A tryptophan on the target offers its broad indole ring to the binder, at a site otherwise rich in charged loop residues. The target is bis(5'-nucleosyl)-tetraphosphatase [asymmetrical] from the PVC group, and the binder is a helical miniprotein of 82 residues.

Target sequence: MPQSLKSCGVLITRGDPIDSFLLMEHADRWDLPKGHVDPGETDIECALREMEEETGIPRSAVQLDPDFSFVQRYEVCNKRTNGVWVPKTLLIFLGTLVEDSPITLTEHIGCRWFPWAPPHMIQTRAIDPLLEAVEAYLRDKP

Starting binder: QYEEFYRNANLSPEDQAQFREIYRMFREFFEQRLRQQSGGGLSRAERKRQGRQDFDEFYREFRRQDPNLSPDLREAIFLAFN

Backbone model:
């Protein structure tokens, strides 16, 4: 039976209204703090743990929006899957930084606060659709 | 299954052909790393870190050999193999 994978992460934003958001640098592209769900872990617990591990931002410094999530589904083939193609779900929560927190890099080579200036053209497959969904969500929020 | 990924990823026919070649190269790289790594004694966190390091090494070598890879194909590779 095919195995499936799930990763959870956070788009960390600053400002009210949002004025910037955090991306992490991996090789020659941008990414989000995220990682695979551990056994017994909820999706939110995973997203916050991975955020803490990868950015050093404590979960107490970020407030997640309970009404937003973004789901992207695709197939992966890597060492974790033993070279077999498996379905993967990426789940991203929307977080607001509520306390200033320094960033400590662990597995990424850099990070940057991008200005919130839709429409965004940063990375067509992995980043831009999320930012569009956030923009639409914020526009429709009472 | 990976054929549907290509269609859903909306790669050009040229990029689809190149993706298949890159996948073959990645398979060879991955299989060689499995033979070299017996796996004894590594924690889950250590295996996660090793997997990231292996992908980063593959990607760096691949990019050095093919510096003109389209941005769209680069992103598709990252989603698929990382």
């Amino acid at each position: 039976m095919p195995q499936s994978l799930k990763s959870c992460g956070v788009l960390i934003t600053r400002g009210d209204p949002i004025d910037s958001f955090l991306l992490m640098e991996h090789a020659d592209r941008w990414d989000l703090p995220k990682g695979h769900v551990d056994p017994g872990e909820t999706d939110i617990e995973c997203a916050l743990r991975e955020m803490e591990e990868e950015t050093g931002i404590p979960r107490s410094a970020v407030q997640l929006d309970p009404d937003f999530s973004f789901v992207q589904r695709y197939e992966v083939c890597n060492k974790r899957t033993n070279g077999v193609w498996v379905p993967k779900t990426l789940l991203i929560f929307l977080g607001t930084l509520v306390e200033d927190s320094p960033i400590t890099l662990t597995e990424h080579i850099g990070c940057r606060w991008f200005p919130w200036a839709p429409p965004h053209m940063i990375q067509t497959r992995a980043i831009d659709p999320l930012l569009e969904a956030v923009e639409a969500y914020l526009r429709d929020k009472p | 299954q990976y054929e549907e990924f290509y269609r859903n990823a909306n790669l050009s026919p040229e990029d689809q052909a190149q993706f298949r070649e890159i996948y073959r190269m990645f398979r060879e790289f991955f299989e060689q790393r499995l033979r070299q790594q017996s796996g004894g004694g590594l924690s889950r966190a250590e295996r996660k870190r090793q997997g990231r390091q292996d992908f980063d090494e593959f990607y760096r070598e691949f990019r050095r050999q093919d510096p003109n890879l389209s941005p769209d194909l680069r992103e598709a590779i990252f989603l698929a193999f990382n």

All structures and binding effects here are computed, not measured. Each trial mutates the reference, the best binder so far, which is initially the starting design.

Problem 1. What do Y23W/F30V/Q37N do, in helix 2 and the following loop?

Solution. They are predicted to be deleterious. In the reference, Y23 hydrogen-bonds to target W85, F30 lies against target K79, N82 and G83, and Q37 hydrogen-bonds to target K79. The variant cannot be placed reliably, and no mutation can be singled out.

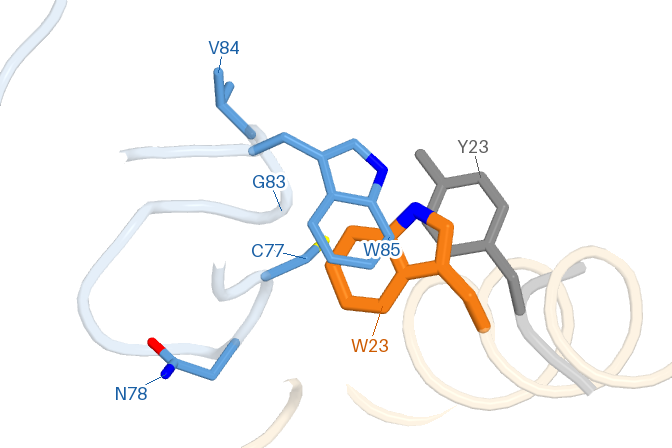
Y23W overlaid on the reference pose near target C77 and W85, with the old side chain gray, the new one orange and target residues blue. These views use one predicted model apiece and draw its polar contacts as dashes; the text counts only contacts that most of the models share.

Problem 2. How does D72H, in helix 4, fare?

Solution. Predicted affinity is lower. Binder D72 forms a salt bridge with target R125, which a mostly neutral histidine probably cannot replace.

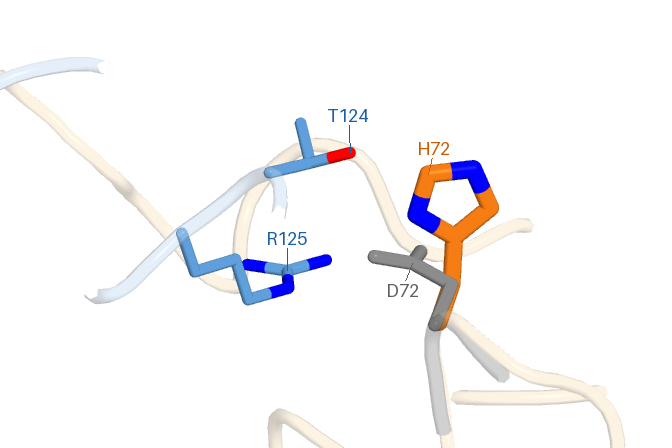
D72H overlaid on the reference pose, beside target T124 and R125.

Problem 3. What follows from F78Q, further along helix 4?

Solution. It is predicted to be severely damaging. Binder F78 rests against target H26 and R29. Aromatic rings pair well with imidazole and guanidinium groups, and glutamine presumably offers too little flat surface.

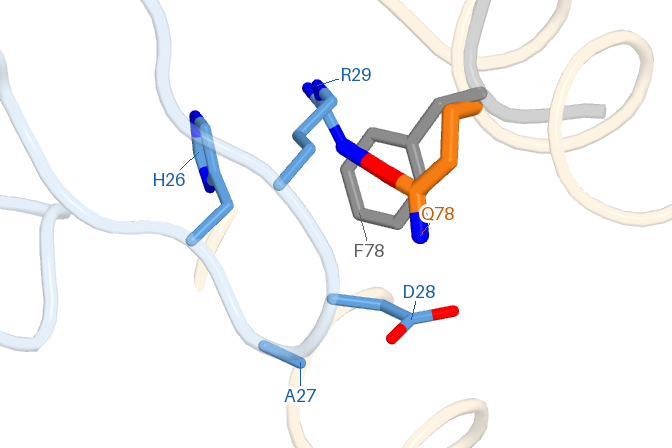
F78Q with target H26, A27, D28 and R29.

Problem 4. How does D56E/A76P/L79I compare with the reference?

Solution. It scores far below. Binder D56 hydrogen-bonds to target H26, A76 touches target R125, and L79 meets target Y74 and R125. Proline may distort helix 4, though the longer acid or the β-branched isoleucine could also contribute.

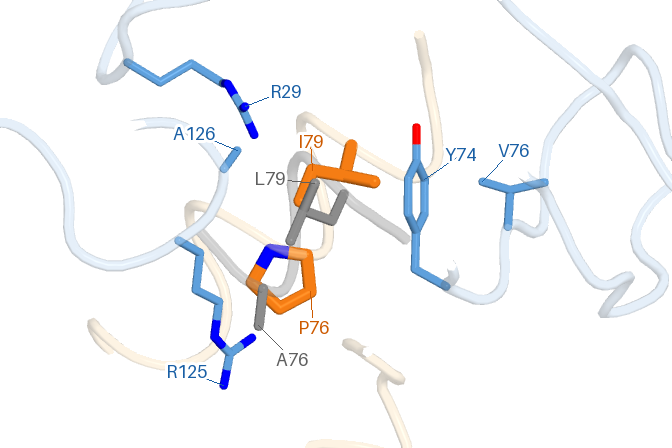
L79I and A76P near target Y74 and R125.

Problem 5. What is the effect of F5M/Q50L/E75V?

Solution. A much weaker binder is expected. F5 and Q50 have little contact with the target, but binder E75 pairs with target R29 and hydrogen-bonds to the backbone of target T124, R125 and A126. Valine can do neither, making it the likeliest cause.

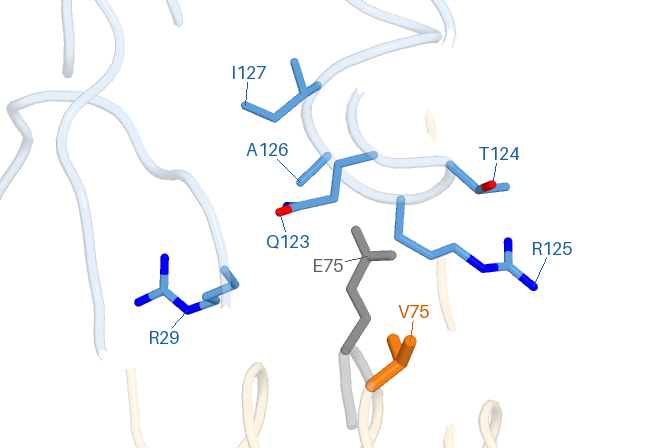
E75V beside target R29 and the Q123 to I127 loop.

Problem 6. What happens with F30Y/R74P/E75P?

Solution. The set is predicted to be deleterious. The prolines remove the charges that pair with target D28 and R29, and may disrupt helix 4. The tyrosine's own effect cannot be separated from theirs.

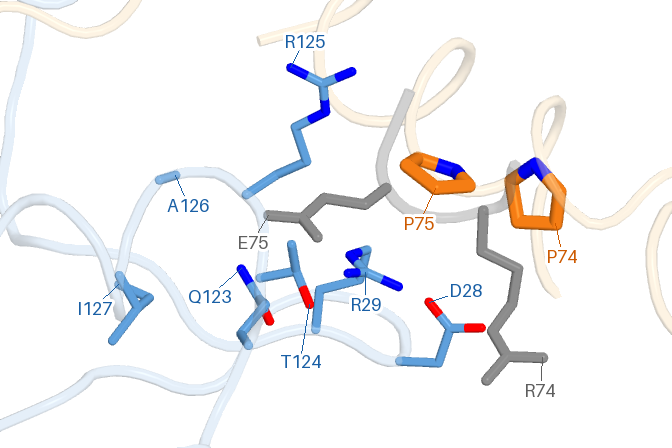
E75P and R74P near target D28, R29 and R125.

Problem 7. Does the loop mutation N10E matter?

Solution. It is predicted to be neutral and is not kept. Both asparagine and glutamate only graze target R125, so the added charge gains no salt bridge. Contacts shift elsewhere without net benefit.

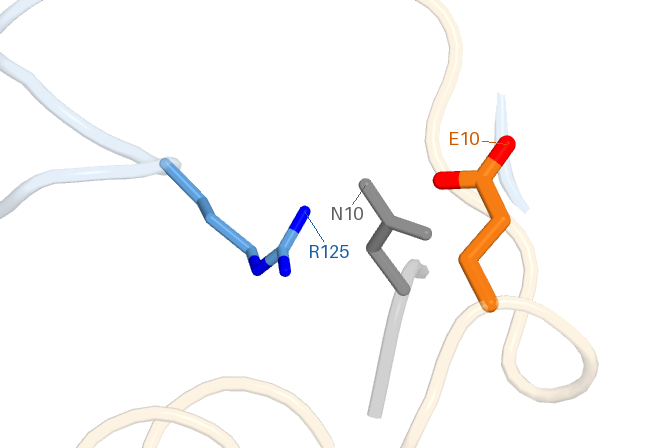
N10E beside target R125.

Problem 8. Where does F30M/R74P/N82E land?

Solution. Predicted affinity is much lower. The binder gives up the F30 ring and R74's bridge to target D28. Binder N82 bonds to target N78 through its backbone, so the role of its side chain is unclear.

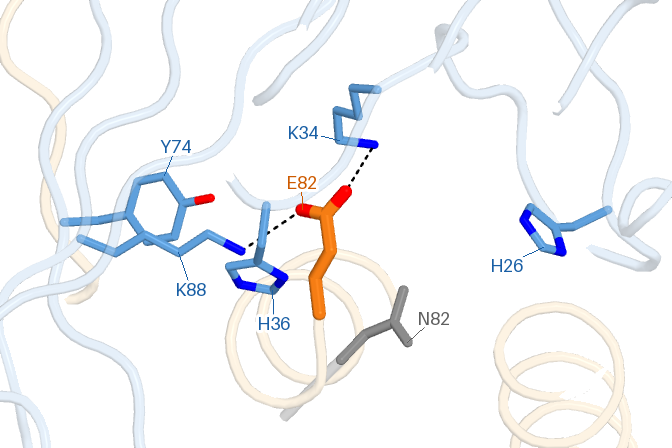
N82E among target H26, K34, H36, Y74 and K88.

Problem 9. What does R74Y do alone?

Solution. It scores below the reference. Tyrosine lacks the positive charge that binder R74 presents to target D28, a plausible explanation, although the variant's placement is uncertain.

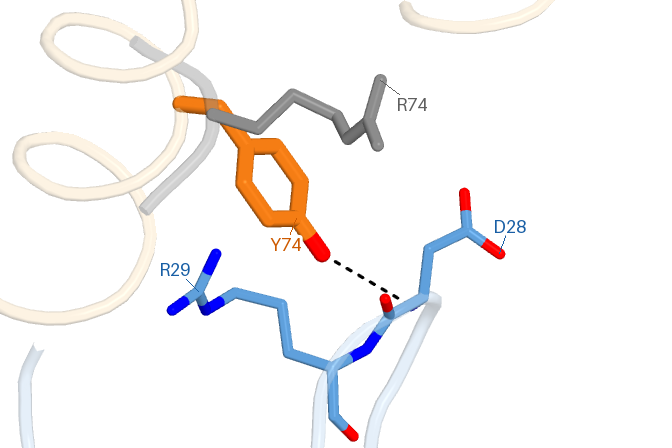
R74Y with target D28 and R29.

Problem 10. How does F26V/E75P fare?

Solution. The pair is predicted to be highly damaging. Binder F26 covers target C77 and N78, which valine may not reach. Proline again removes the carboxylate that holds target R29 and the nearby loop backbone.

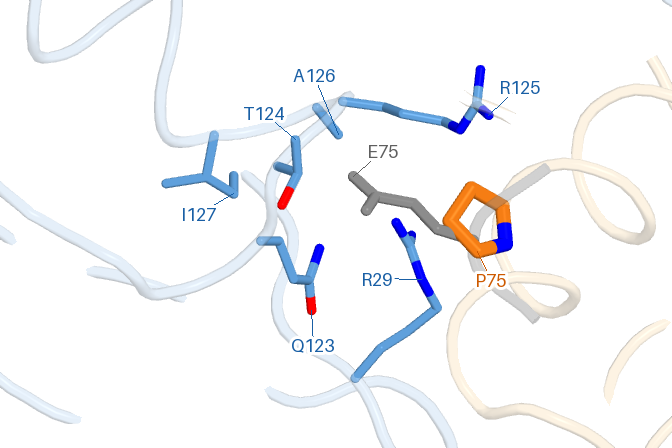
E75P overlaid on the reference pose, near target R29 and Q123 to I127.

Problem 11. What comes of F78E?

Solution. It is expected to be a weaker binder, though the drop is smaller than with glutamine. Attraction to target R29 might partly offset losing the ring, but no dependable model of the complex confirms this.

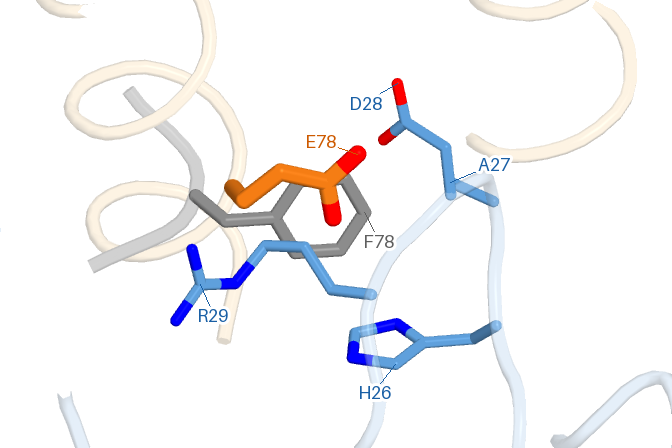
F78E with target H26, A27, D28 and R29.

Problem 12. What do Q1L/F5Y/D72S do together?

Solution. They are predicted to be deleterious. Binder Q1 and F5 make no consistent contact with the target, so suspicion falls on D72S, which, like D72H, removes the charge facing target R125.

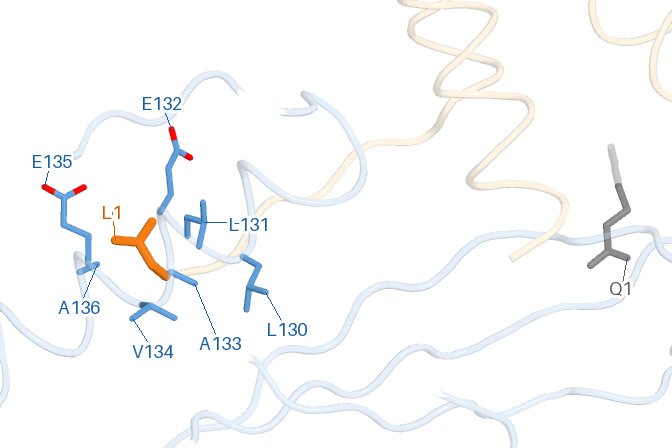
Q1L overlaid on the reference pose, with target L130 to A136.

Problem 13. How does F30I/F78M/N82F compare?

Solution. It scores far below the reference. The binder loses rings beside both target K79 and target H26, and gains a bulky terminal side chain. Hydrophobicity alone may not replace aromatic shape, but the effects are entangled.

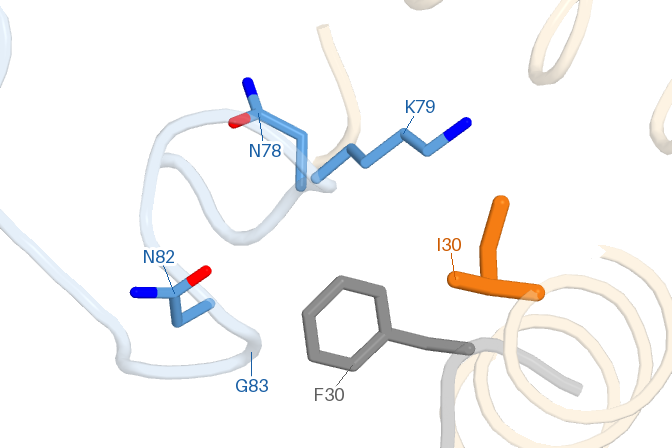
F30I near target N78, K79, N82 and G83.

Problem 14. What is the result of Q1E/F78Y/F81E?

Solution. Predicted affinity is far lower. Binder F81 sits against target C77 and W85, where burying a charge would probably be costly. The added hydroxyl at binder position 78 may also fit poorly.

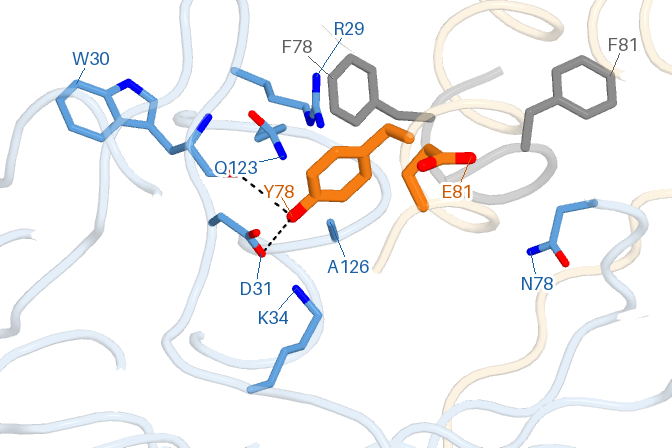
F78Y and F81E with target residues including R29, K34 and N78.

Problem 15. How does L79M, in helix 4, fare?

Solution. It is predicted to be beneficial and becomes the reference. Methionine keeps leucine's contacts with target Y74 and R125, while binder F5 now reaches target W85. The flexible, unbranched chain may settle better here, though its unchanged partners leave the reason open.

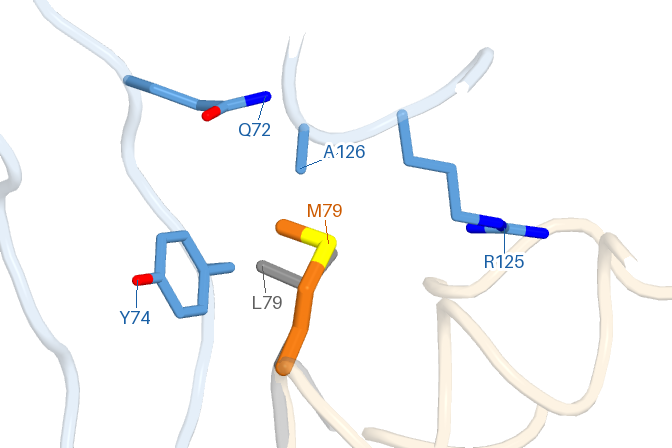
L79M among target Q72, Y74, R125 and A126.

Problem 16. What happens with Y2L/E4A, in helix 1?

Solution. Predicted affinity is higher, and both mutations are carried forward. Binder L2 lies against target W85, which tyrosine only brushed, and A4 gains contact with target E75. Removing an acid near that glutamate may ease repulsion, but neither mutation is tested alone.

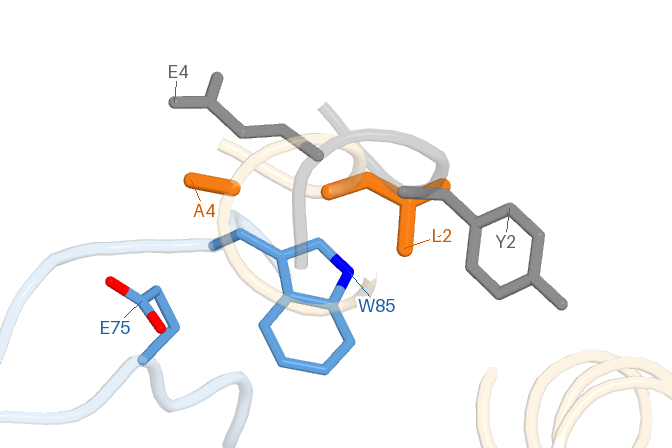
Y2L and E4A with target E75 and W85.

Problem 17. Where does Q1S/F30Y/F81L land?

Solution. The set is predicted to be advantageous and joins the reference. Binder Y30 hydrogen-bonds to the backbone of target N82 and G83, as phenylalanine's side chain cannot, while giving up contact with target N78 and K79. Binder position 1 trades packing against target W85 for a backbone hydrogen bond to target E75. Binder L81 keeps target W85 but loses target C77. The credit cannot be divided.

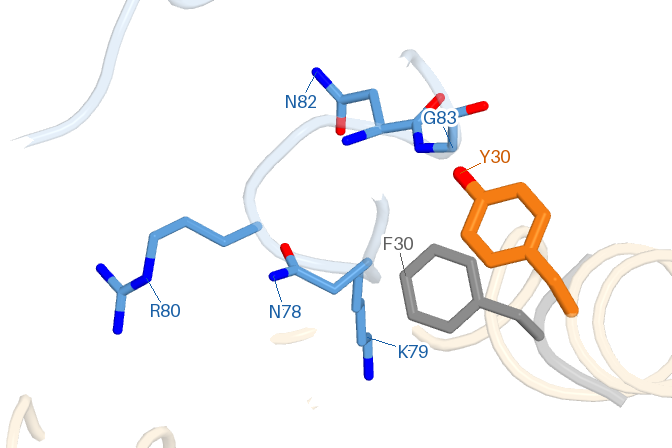
F30Y beside target N78, K79, R80, N82 and G83.

Problem 18. What is the effect of Y23L/R52N/A80K?

Solution. It is predicted to be strongly deleterious, so the reference stands. Binder L23 still touches target W85 but loses the hydrogen bond, and N52 loses the salt bridge to target E107. Hydrogen bonds from binder Y30 to target G83 and binder D56 to target H26 also vanish. These losses apparently outweigh K80's new bond to the backbone of target E75.

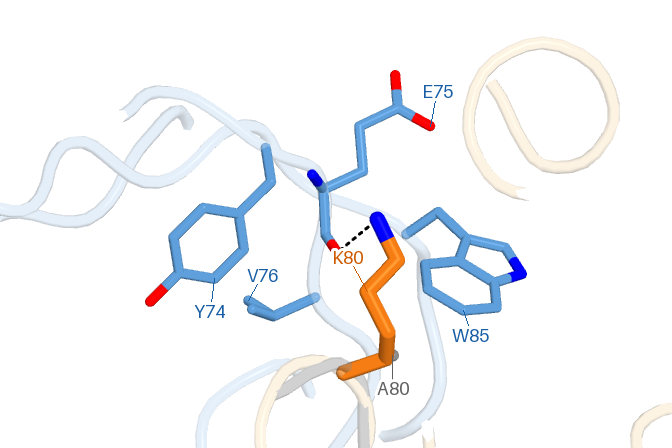
A80K near target Y74, E75, V76 and W85.

The best design carries Q1S/Y2L/E4A/F30Y/L79M/F81L and is expected to be a much stronger binder than the start.

Final binder: SLEAFYRNANLSPEDQAQFREIYRMFREFYEQRLRQQSGGGLSRAERKRQGRQDFDEFYREFRRQDPNLSPDLREAIFMALN

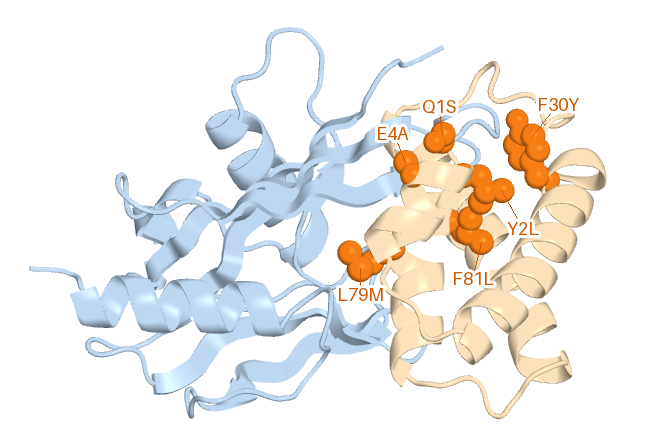
The final complex, with the target pale blue, the binder pale orange and the mutated side chains as orange spheres.

The predictions favor an intact helix 4 at the heart of the interface. It should offer an acid at 72 for target R125, glutamate at 75 for target R29 and the T124 to A126 backbone, phenylalanine at 78 for target H26 and R29, and methionine at 79 for target Y74 and R125. Arginine is preferred to tyrosine at 74, although in the final model it lacks its bridge to target D28 and sits near the like-charged target R29.

Around target W85, the favored design places nonpolar side chains at binder positions 2, 5, 19 and 81, with a hydrogen-bonding tyrosine at 23. Combined mutations also suggest a small neutral residue at 4, tyrosine at 30, and arginine at 52 facing target E107. The predictions argue against prolines in helix 4, replacing F78, removing salt-bridge partners and, less certainly, putting a charge at 81.